A tyrosine on one of the target's helices sat amid the largely polar side chains of this binding site, offering a ring to pack against and a hydroxyl to hydrogen-bond with. The target was a transcriptional repressor from Lactobacillaceae, possibly a single domain of it, and the binder was a 64-residue minibinder. Each variant's structure and change in binding were computed, not measured.

Target sequence: MKHQILTKEIIIKTSIEIIEKDEKLTFTTIAKKIGIRSQSLYTYFENINELKYAIVAWGIQTIKKQIQDQLFGQSGIEAIINFSKELRHIALQHSKLSQFILLSTRPTDYPAANDAFKQLRNLLYKLLESTFQNESVRIMVSRCLRDLIIGDIINIGTGWFTDETIPPEESFDKFIQQNLAAFQEMDQKSKN

Starting binder: MSETEEMIVGLEEELAFAKGLLARAKASKDNSAAAKKRRSNYKTSVENLKADLVEYRAKLRREQ

Backbone model:
Amino acid sequence: MKHQILTKEIIIKTSIEIIEKDEKLTFTTIAKKIGIRSQSLYTYFENINELKYAIVAWGIQTIKKQIQDQLFGQSGIEAIINFSKELRHIALQHSKLSQFILLSTRPTDYPAANDAFKQLRNLLYKLLESTFQNESVRIMVSRCLRDLIIGDIINIGTGWFTDETIPPEESFDKFIQQNLAAFQEMDQKSKN
Amino acid sequence: MSETEEMIVGLEEELAFAKGLLARAKASKDNSAAAKKRRSNYKTSVENLKADLVEYRAKLRREQ
Repeated sequence: MKHQILTKEIIIKTSIEIIEKDEKLTFTTIAKKIGIRSQSLYTYFENINELKYAIVAWGIQTIKKQIQDQLFGQSGIEAIINFSKELRHIALQHSKLSQFILLSTRPTDYPAANDAFKQLRNLLYKLLESTFQNESVRIMVSRCLRDLIIGDIINIGTGWFTDETIPPEESFDKFIQQNLAAFQEMDQKSKN
Repeated sequence: MSETEEMIVGLEEELAFAKGLLARAKASKDNSAAAKKRRSNYKTSVENLKADLVEYRAKLRREQ
């Protein structure tokens, strides 16, 4: 590791490298990888849990930024499809980090992580509001998409999807498209 | 020195430092929620470091 001025960002990025190599995340392993004494980390984080939730917040904000950049100017059903596909794509490129985030307990004591989750959810909710008029339908779509995305990421990331007859990306795309079509029909019927 | 021995030395140094942080936090008369959380965080760090040392010392014994 090059000698650098220590920052929270350097600590977080080094920690992400450790997570992605499936190595144990401790102040000692982080400090060794940076080339510092572990005592220096206590200036930035009081314990490993403070750091873990800072990593979660950083990861979610990074994902949100990338999705916003990809979806700029898009709306409607196609934007929701692309949101789902892009979130899946980014998460699979960083499979161990995504698993780390998904397995984290909801952080009531860590506002930055909580706010990051809310901001990502709000991005999806704005797309849903522009596309589905019935609130109950929007809630069901949000839950359906979340379940499909999380399930796909976990099954691929842990190696459970082994059948090659249908590539997982192909089935994922079909699940998203078919469910959104069904919810559009449900939204239309709820006007009656 | 082995990778396991290096980890043990690093953990021992961190534990000594964390115990110092906890001791200073316990001596504080600040009773705010933030001060209580800080004491709890340092106590958890000390407990986790002790557990890590047990694990790595056992690993070293297996390596001979």

That tyrosine was target Tyr42. From the binder's first helix, Phe17 and Leu21 rested against it, Glu14 hydrogen-bonded to it and to target Thr28, and Glu6 paired with target Lys32. From the second helix, Lys37, Arg38, Asn41 and the binder's own Tyr42 met the target around Glu46, Asn47 and Glu50, while binder Asp52 and Glu55 paired with target Lys24. Each round began from the best design so far, called the parent sequence.

Round 1 made the change K37Y, and with it present the binder's predicted hold stayed about the same. Binder Lys37 had formed a salt bridge with target Glu50 and a hydrogen bond to the backbone of target Asp109. The tyrosine instead leaned on Asp109 and hydrogen-bonded to target Tyr110, while binder Asn41 lost its hydrogen bonds to target Glu46 and Asn47. Gains and losses may have cancelled, and the change was not kept.

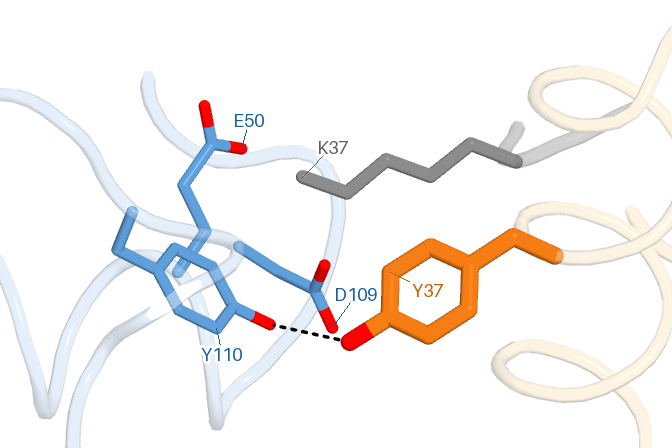
K37Y beside target Glu50, Asp109 and Tyr110, with the old side chain in gray, the new one in orange and target residues in blue. Dashes in these pictures mark polar contacts in a single prediction; some don't hold up in repeat predictions, and the text doesn't count them.

In round 2, the F17A variant looked like a far worse binder than the parent sequence in the prediction, and it was dropped. Binder Phe17 had lain against target Gln39 and Tyr42, whereas the variant could not be placed reliably on the target. Alanine leaves only a methyl group where the ring was, so lost packing was the likely cause.

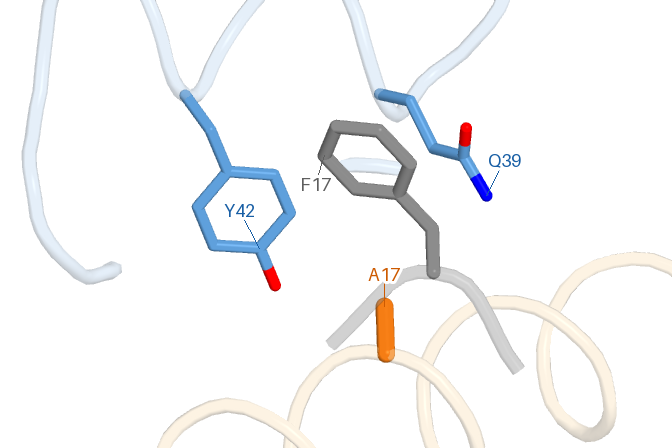
F17A beside target Gln39 and Tyr42.

Round 3 combined E14F and A18I, and predicted affinity declined. Binder Glu14 had hydrogen-bonded to target Thr28 and Tyr42, and binder Ala18 had just grazed that tyrosine. No dependable arrangement emerged for the variant, which was set aside. Phenylalanine cannot make glutamate's hydrogen bonds, and isoleucine might have crowded the tyrosine, but their effects could not be separated.

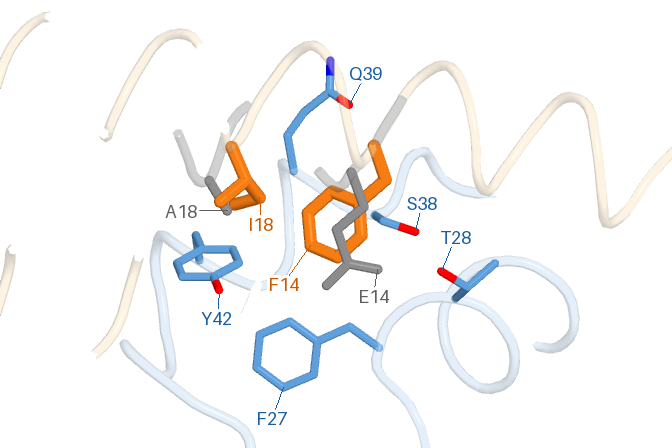
E14F and A18I among target Phe27, Thr28, Ser38, Gln39 and Tyr42.

Round 4, M7W with Y42S, was flagged for lower predicted affinity. Binder Met7 had touched target Thr28 and Thr29, and binder Tyr42 had rested on target Glu46. The variant's placement was uncertain, so added bulk on one helix, lost bulk on the other, or both could have been responsible. Neither change went forward.

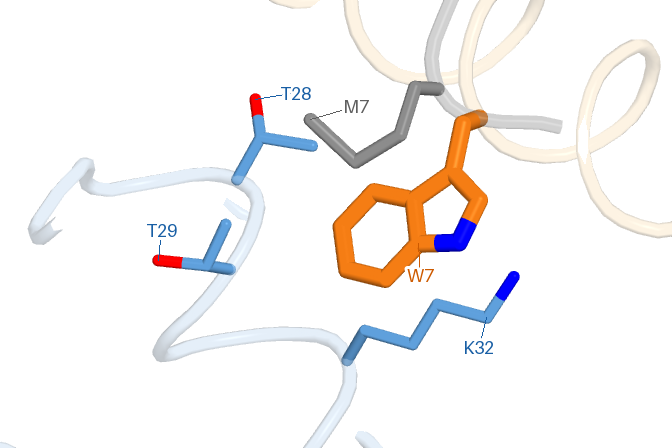
M7W beside target Thr28, Thr29 and Lys32.

Introduced in round 5, K37R and N48Q left predicted affinity about level, and the parent sequence stood. Arginine kept the positive charge but not lysine's links to target Glu50 and Asp109, and binder Asn41 also lost its hydrogen bond to Glu50. Binder Gln48 only brushed target Ile48, as the asparagine had. Those lost links therefore seemed to contribute little.

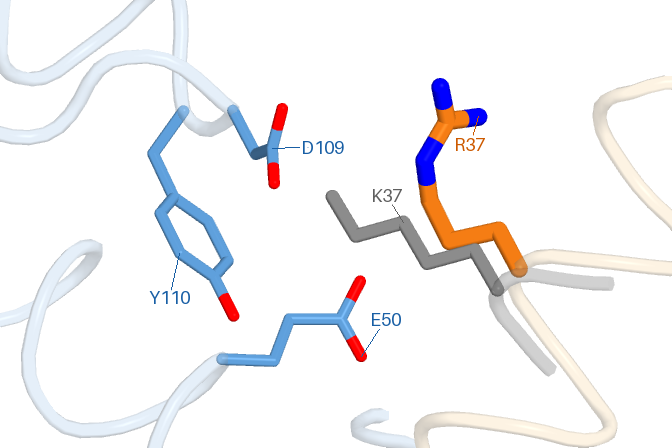
K37R near target Glu50, Asp109 and Tyr110.

With Y42I present in round 6, the binder's grip was expected to stay much the same. Isoleucine gave up the tyrosine's contact with target Glu46, and binder Asn41 lost its hydrogen bonds to target Glu46 and Asn47. In possible compensation, binder Leu11 settled on target Thr28 and binder Lys37 formed a salt bridge with target Asp109. The change was not adopted.

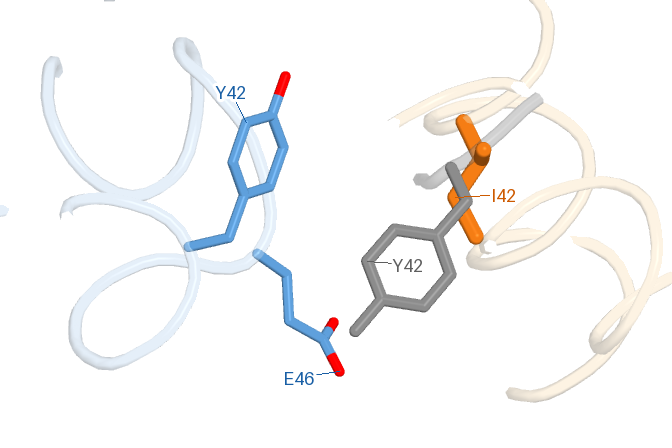
Binder Y42I near target Tyr42 and Glu46.

The T44S variant of round 7 looked like a better binder in the prediction and became the parent sequence. Binder Thr44 had made no lasting contact, and serine, smaller by a methyl group, only skimmed target Asn47. More happened on the first helix: binder Glu3 replaced Glu6 as the partner of target Lys32, binder Leu11 met target Thr28, binder Glu14 gained a hydrogen bond to target Ser38, and binder Met7 left target Thr29. The benefit may thus have come from a small reseating of the whole binder.

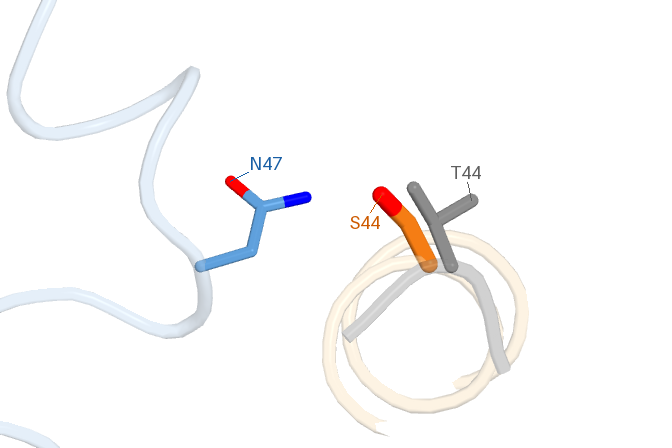
T44S beside target Asn47.

Round 8 paired F17A with N41F, and predicted affinity declined steeply, leaving no trustworthy model of the complex. Besides removing the ring that met target Gln39 and Tyr42, it replaced binder Asn41, which had hydrogen-bonded to target Glu46, Asn47 and Glu50. Phenylalanine seemed a poor match for that polar patch, but F17A alone had already been very costly, so N41F could not be judged. Both were discarded.

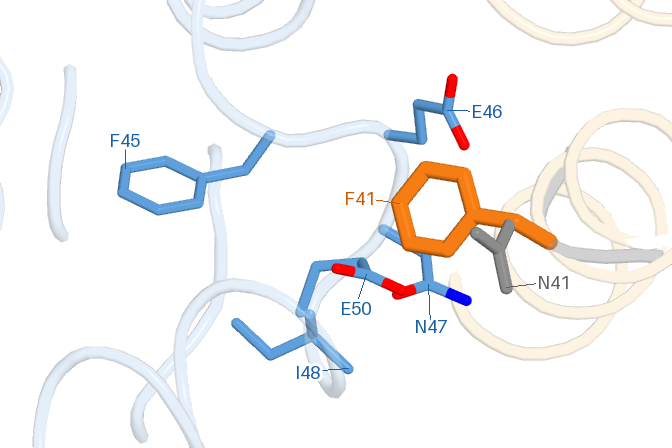
N41F, laid onto the earlier design's pose, with target Phe45, Glu46, Asn47, Ile48 and Glu50.

Round 9, K26E, registered as essentially flat in predicted affinity and was not kept. Neither side chain at binder position 26 held on to the target, which probably explained why reversing the charge mattered so little. Binder Leu11 slipped off target Thr28 at no evident cost.

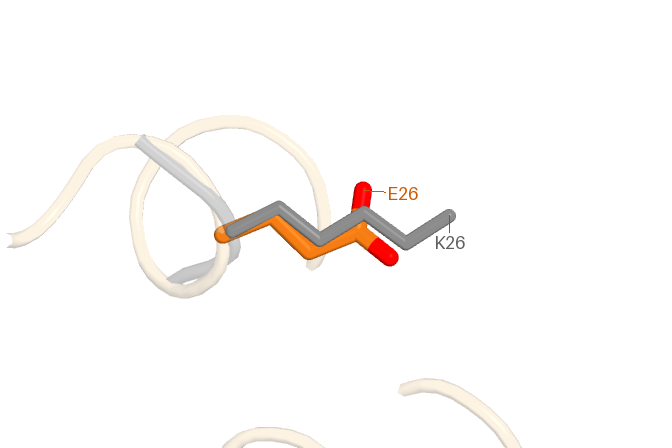
K26E, with no target residue close enough to be drawn.

Introduced in round 10, Y42N compromised predicted affinity and was rejected. The short asparagine hardly reached target Glu46, where the binder's tyrosine had rested. The first helix also reverted to its starting contacts, losing among others the bond from binder Glu14 to target Ser38. Isoleucine had lost the Glu46 contact harmlessly in the earlier parent sequence, so that loss alone was a weak explanation. Asparagine's polarity or its lower tendency to form helices may have mattered more.

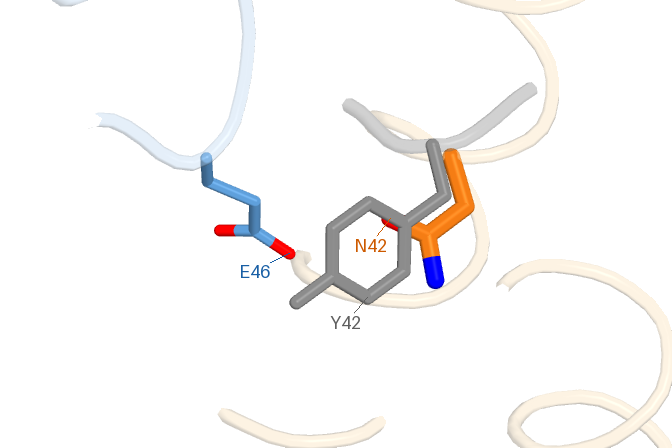
Binder Y42N beside target Glu46.

Round 11 returned to F17A alone, now alongside binder Ser44, and the hold was predicted to loosen greatly. Without the ring against target Gln39 and Tyr42, the binder again found no convincing position. Ser44 apparently could not make up for that packing, and Phe17 stayed.

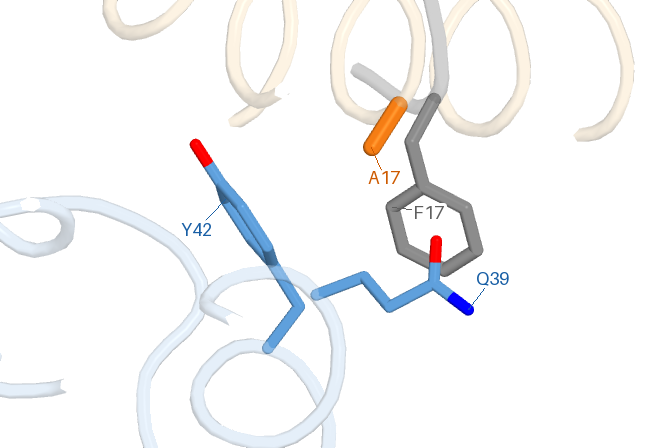
F17A with target Gln39 and Tyr42.

In round 12, the variant carrying E14V and L49F looked like a worse binder as modelled and was dropped. Binder Val14 touched target Ser38 and Gln39 but could not make glutamate's hydrogen bonds to target Thr28, Ser38 and Tyr42. Binder Phe49 lay against target Phe27 and Tyr42, where leucine had only grazed the latter, and binder Tyr42 and Ser45 gained contacts with that same tyrosine. The added contacts seemingly did not repay the lost hydrogen bonds, although neither change was tested alone.

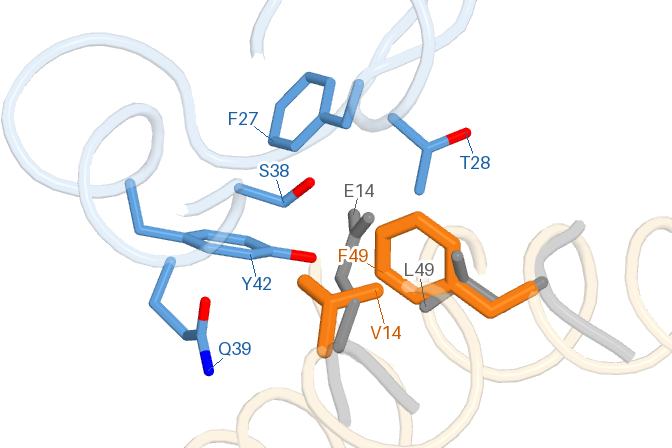
E14V and L49F among target Phe27, Thr28, Ser38, Gln39 and Tyr42.

Round 13 brought L21W and a large decline in predicted affinity. Binder Leu21 had sat against target Tyr42, and with tryptophan no reliable complex emerged. The larger ring system was probably too bulky for that space, so leucine was retained.

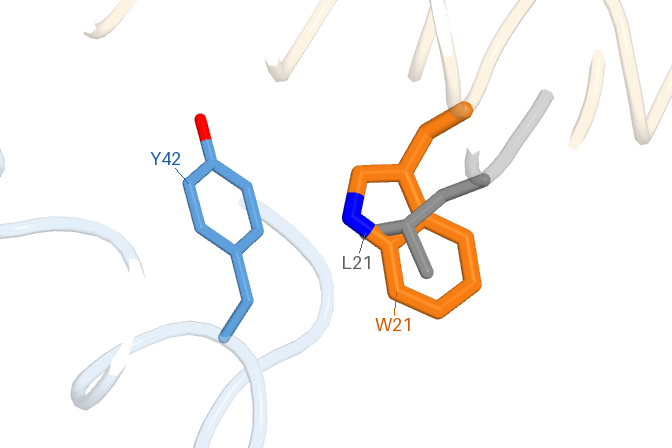
L21W beside target Tyr42.

Round 14, A16K with S45Q, registered a large rise in predicted affinity, and both changes entered the parent sequence. Binder Ser45 had touched target Tyr42 and hydrogen-bonded to the backbone of target Glu46. Glutamine, longer and able both to donate and to accept hydrogen bonds, bonded to target Tyr42 and the backbone of Ile48 while lying against target Tyr42 and Asn47. Binder Ser44 also gained a hydrogen bond to Asn47. Binder position 16 made no lasting contact before or after, so S45Q was the likelier contributor, though no variant isolated it.

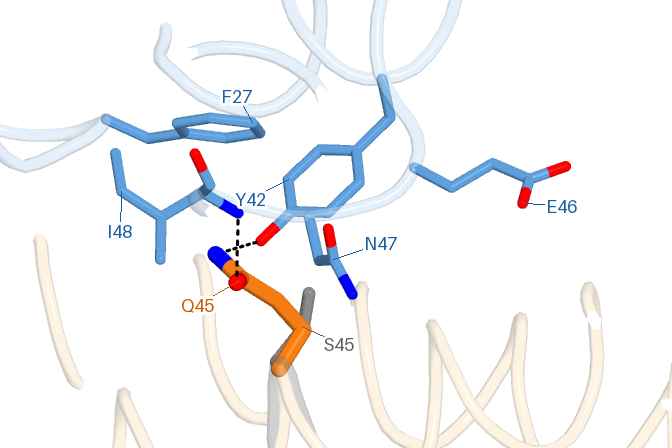
S45Q among target Phe27, Tyr42, Glu46, Asn47 and Ile48.

Introduced in round 15, K43R roughly conserved predicted affinity and was not carried forward. Neither positive side chain engaged the target steadily. Elsewhere, binder Tyr56 came to rest on target Lys24 and binder Ser44 lost its bond to target Asn47, perhaps an even trade.

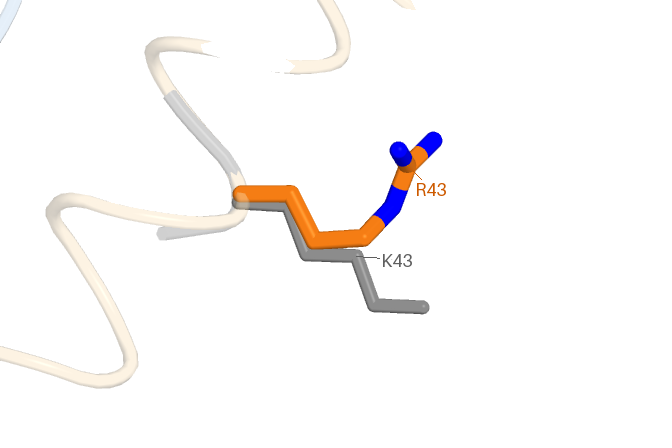
K43R, with no target residue near enough to be shown.

With M7D present in round 16, the binder's hold was expected to remain about as it was. Binder Met7 had leaned on target Thr28, whereas aspartate formed a salt bridge with target Lys32. That lysine already had binder Glu3 as a partner, which may have limited the value of another negative charge. The parent sequence stood.

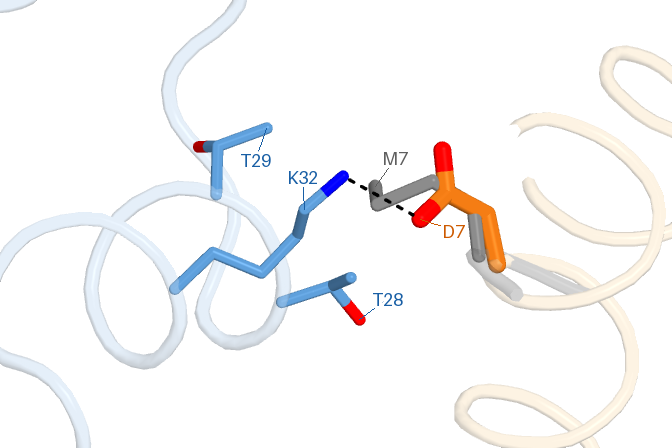
M7D beside target Thr28, Thr29 and Lys32.

In round 17, the variant with E14H and Q45L looked like a worse binder in the prediction and was not kept. Binder His14 still hydrogen-bonded to target Thr28 and Tyr42 and added packing against target Phe27, but it lost the bond to target Ser38. Binder Leu45 touched target Tyr42 with none of glutamine's hydrogen bonds. Binder Lys37 also parted from target Glu50, and binder Asn41 from target Glu46. A thinner polar network was the probable cause, and either change could have contributed.

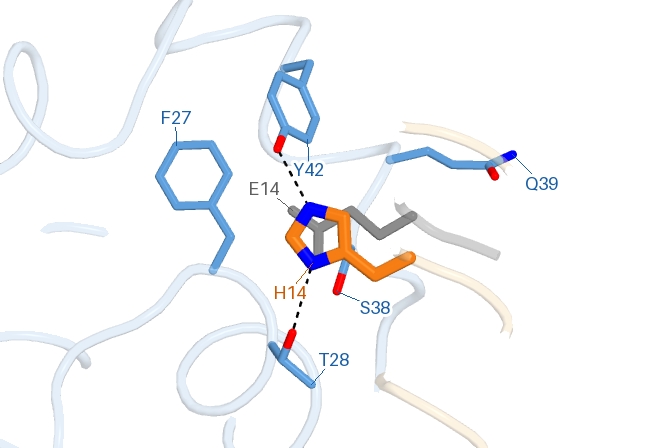
E14H among target Phe27, Thr28, Ser38, Gln39 and Tyr42.

The best design overall was that of round 14, carrying A16K, T44S and S45Q. It was predicted to bind far better than the starting binder, and its interface was modelled with confidence.

Final binder: MSETEEMIVGLEEELKFAKGLLARAKASKDNSAAAKKRRSNYKSQVENLKADLVEYRAKLRREQ

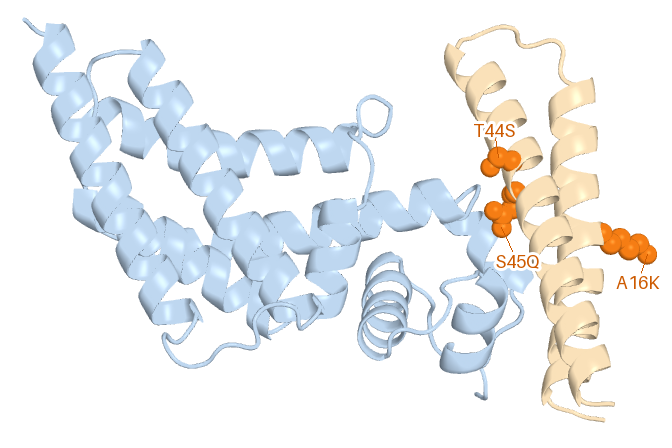
The final complex, with the target in pale blue, the binder in pale orange and the side chains that differ from the start as orange spheres.

The predictions favored a binder that surrounded target Tyr42 with both nonpolar packing and hydrogen bonds. The packing came from an aromatic ring at binder position 17 and a medium-sized leucine at 21. The hydrogen bonds came from glutamate at binder position 14, which also reached target Thr28 and Ser38, and glutamine at 45, which also reached the backbone of target Ile48. A small serine was preferred to threonine at binder position 44, and a bulky tyrosine or isoleucine appeared to suit binder position 42. Around this core, binder Asn41 met target Glu46, Asn47 and Glu50, and acidic binder residues paired with target Lys24 and Lys32, though their individual worth was not established.

Binder positions 7, 26, 37, 43 and 48 each accepted a replacement with little predicted effect. The predictions disfavored alanine at binder position 17, tryptophan at 21 and asparagine at 42, along with every paired change that replaced binder Glu14 or Gln45, even those that added packing.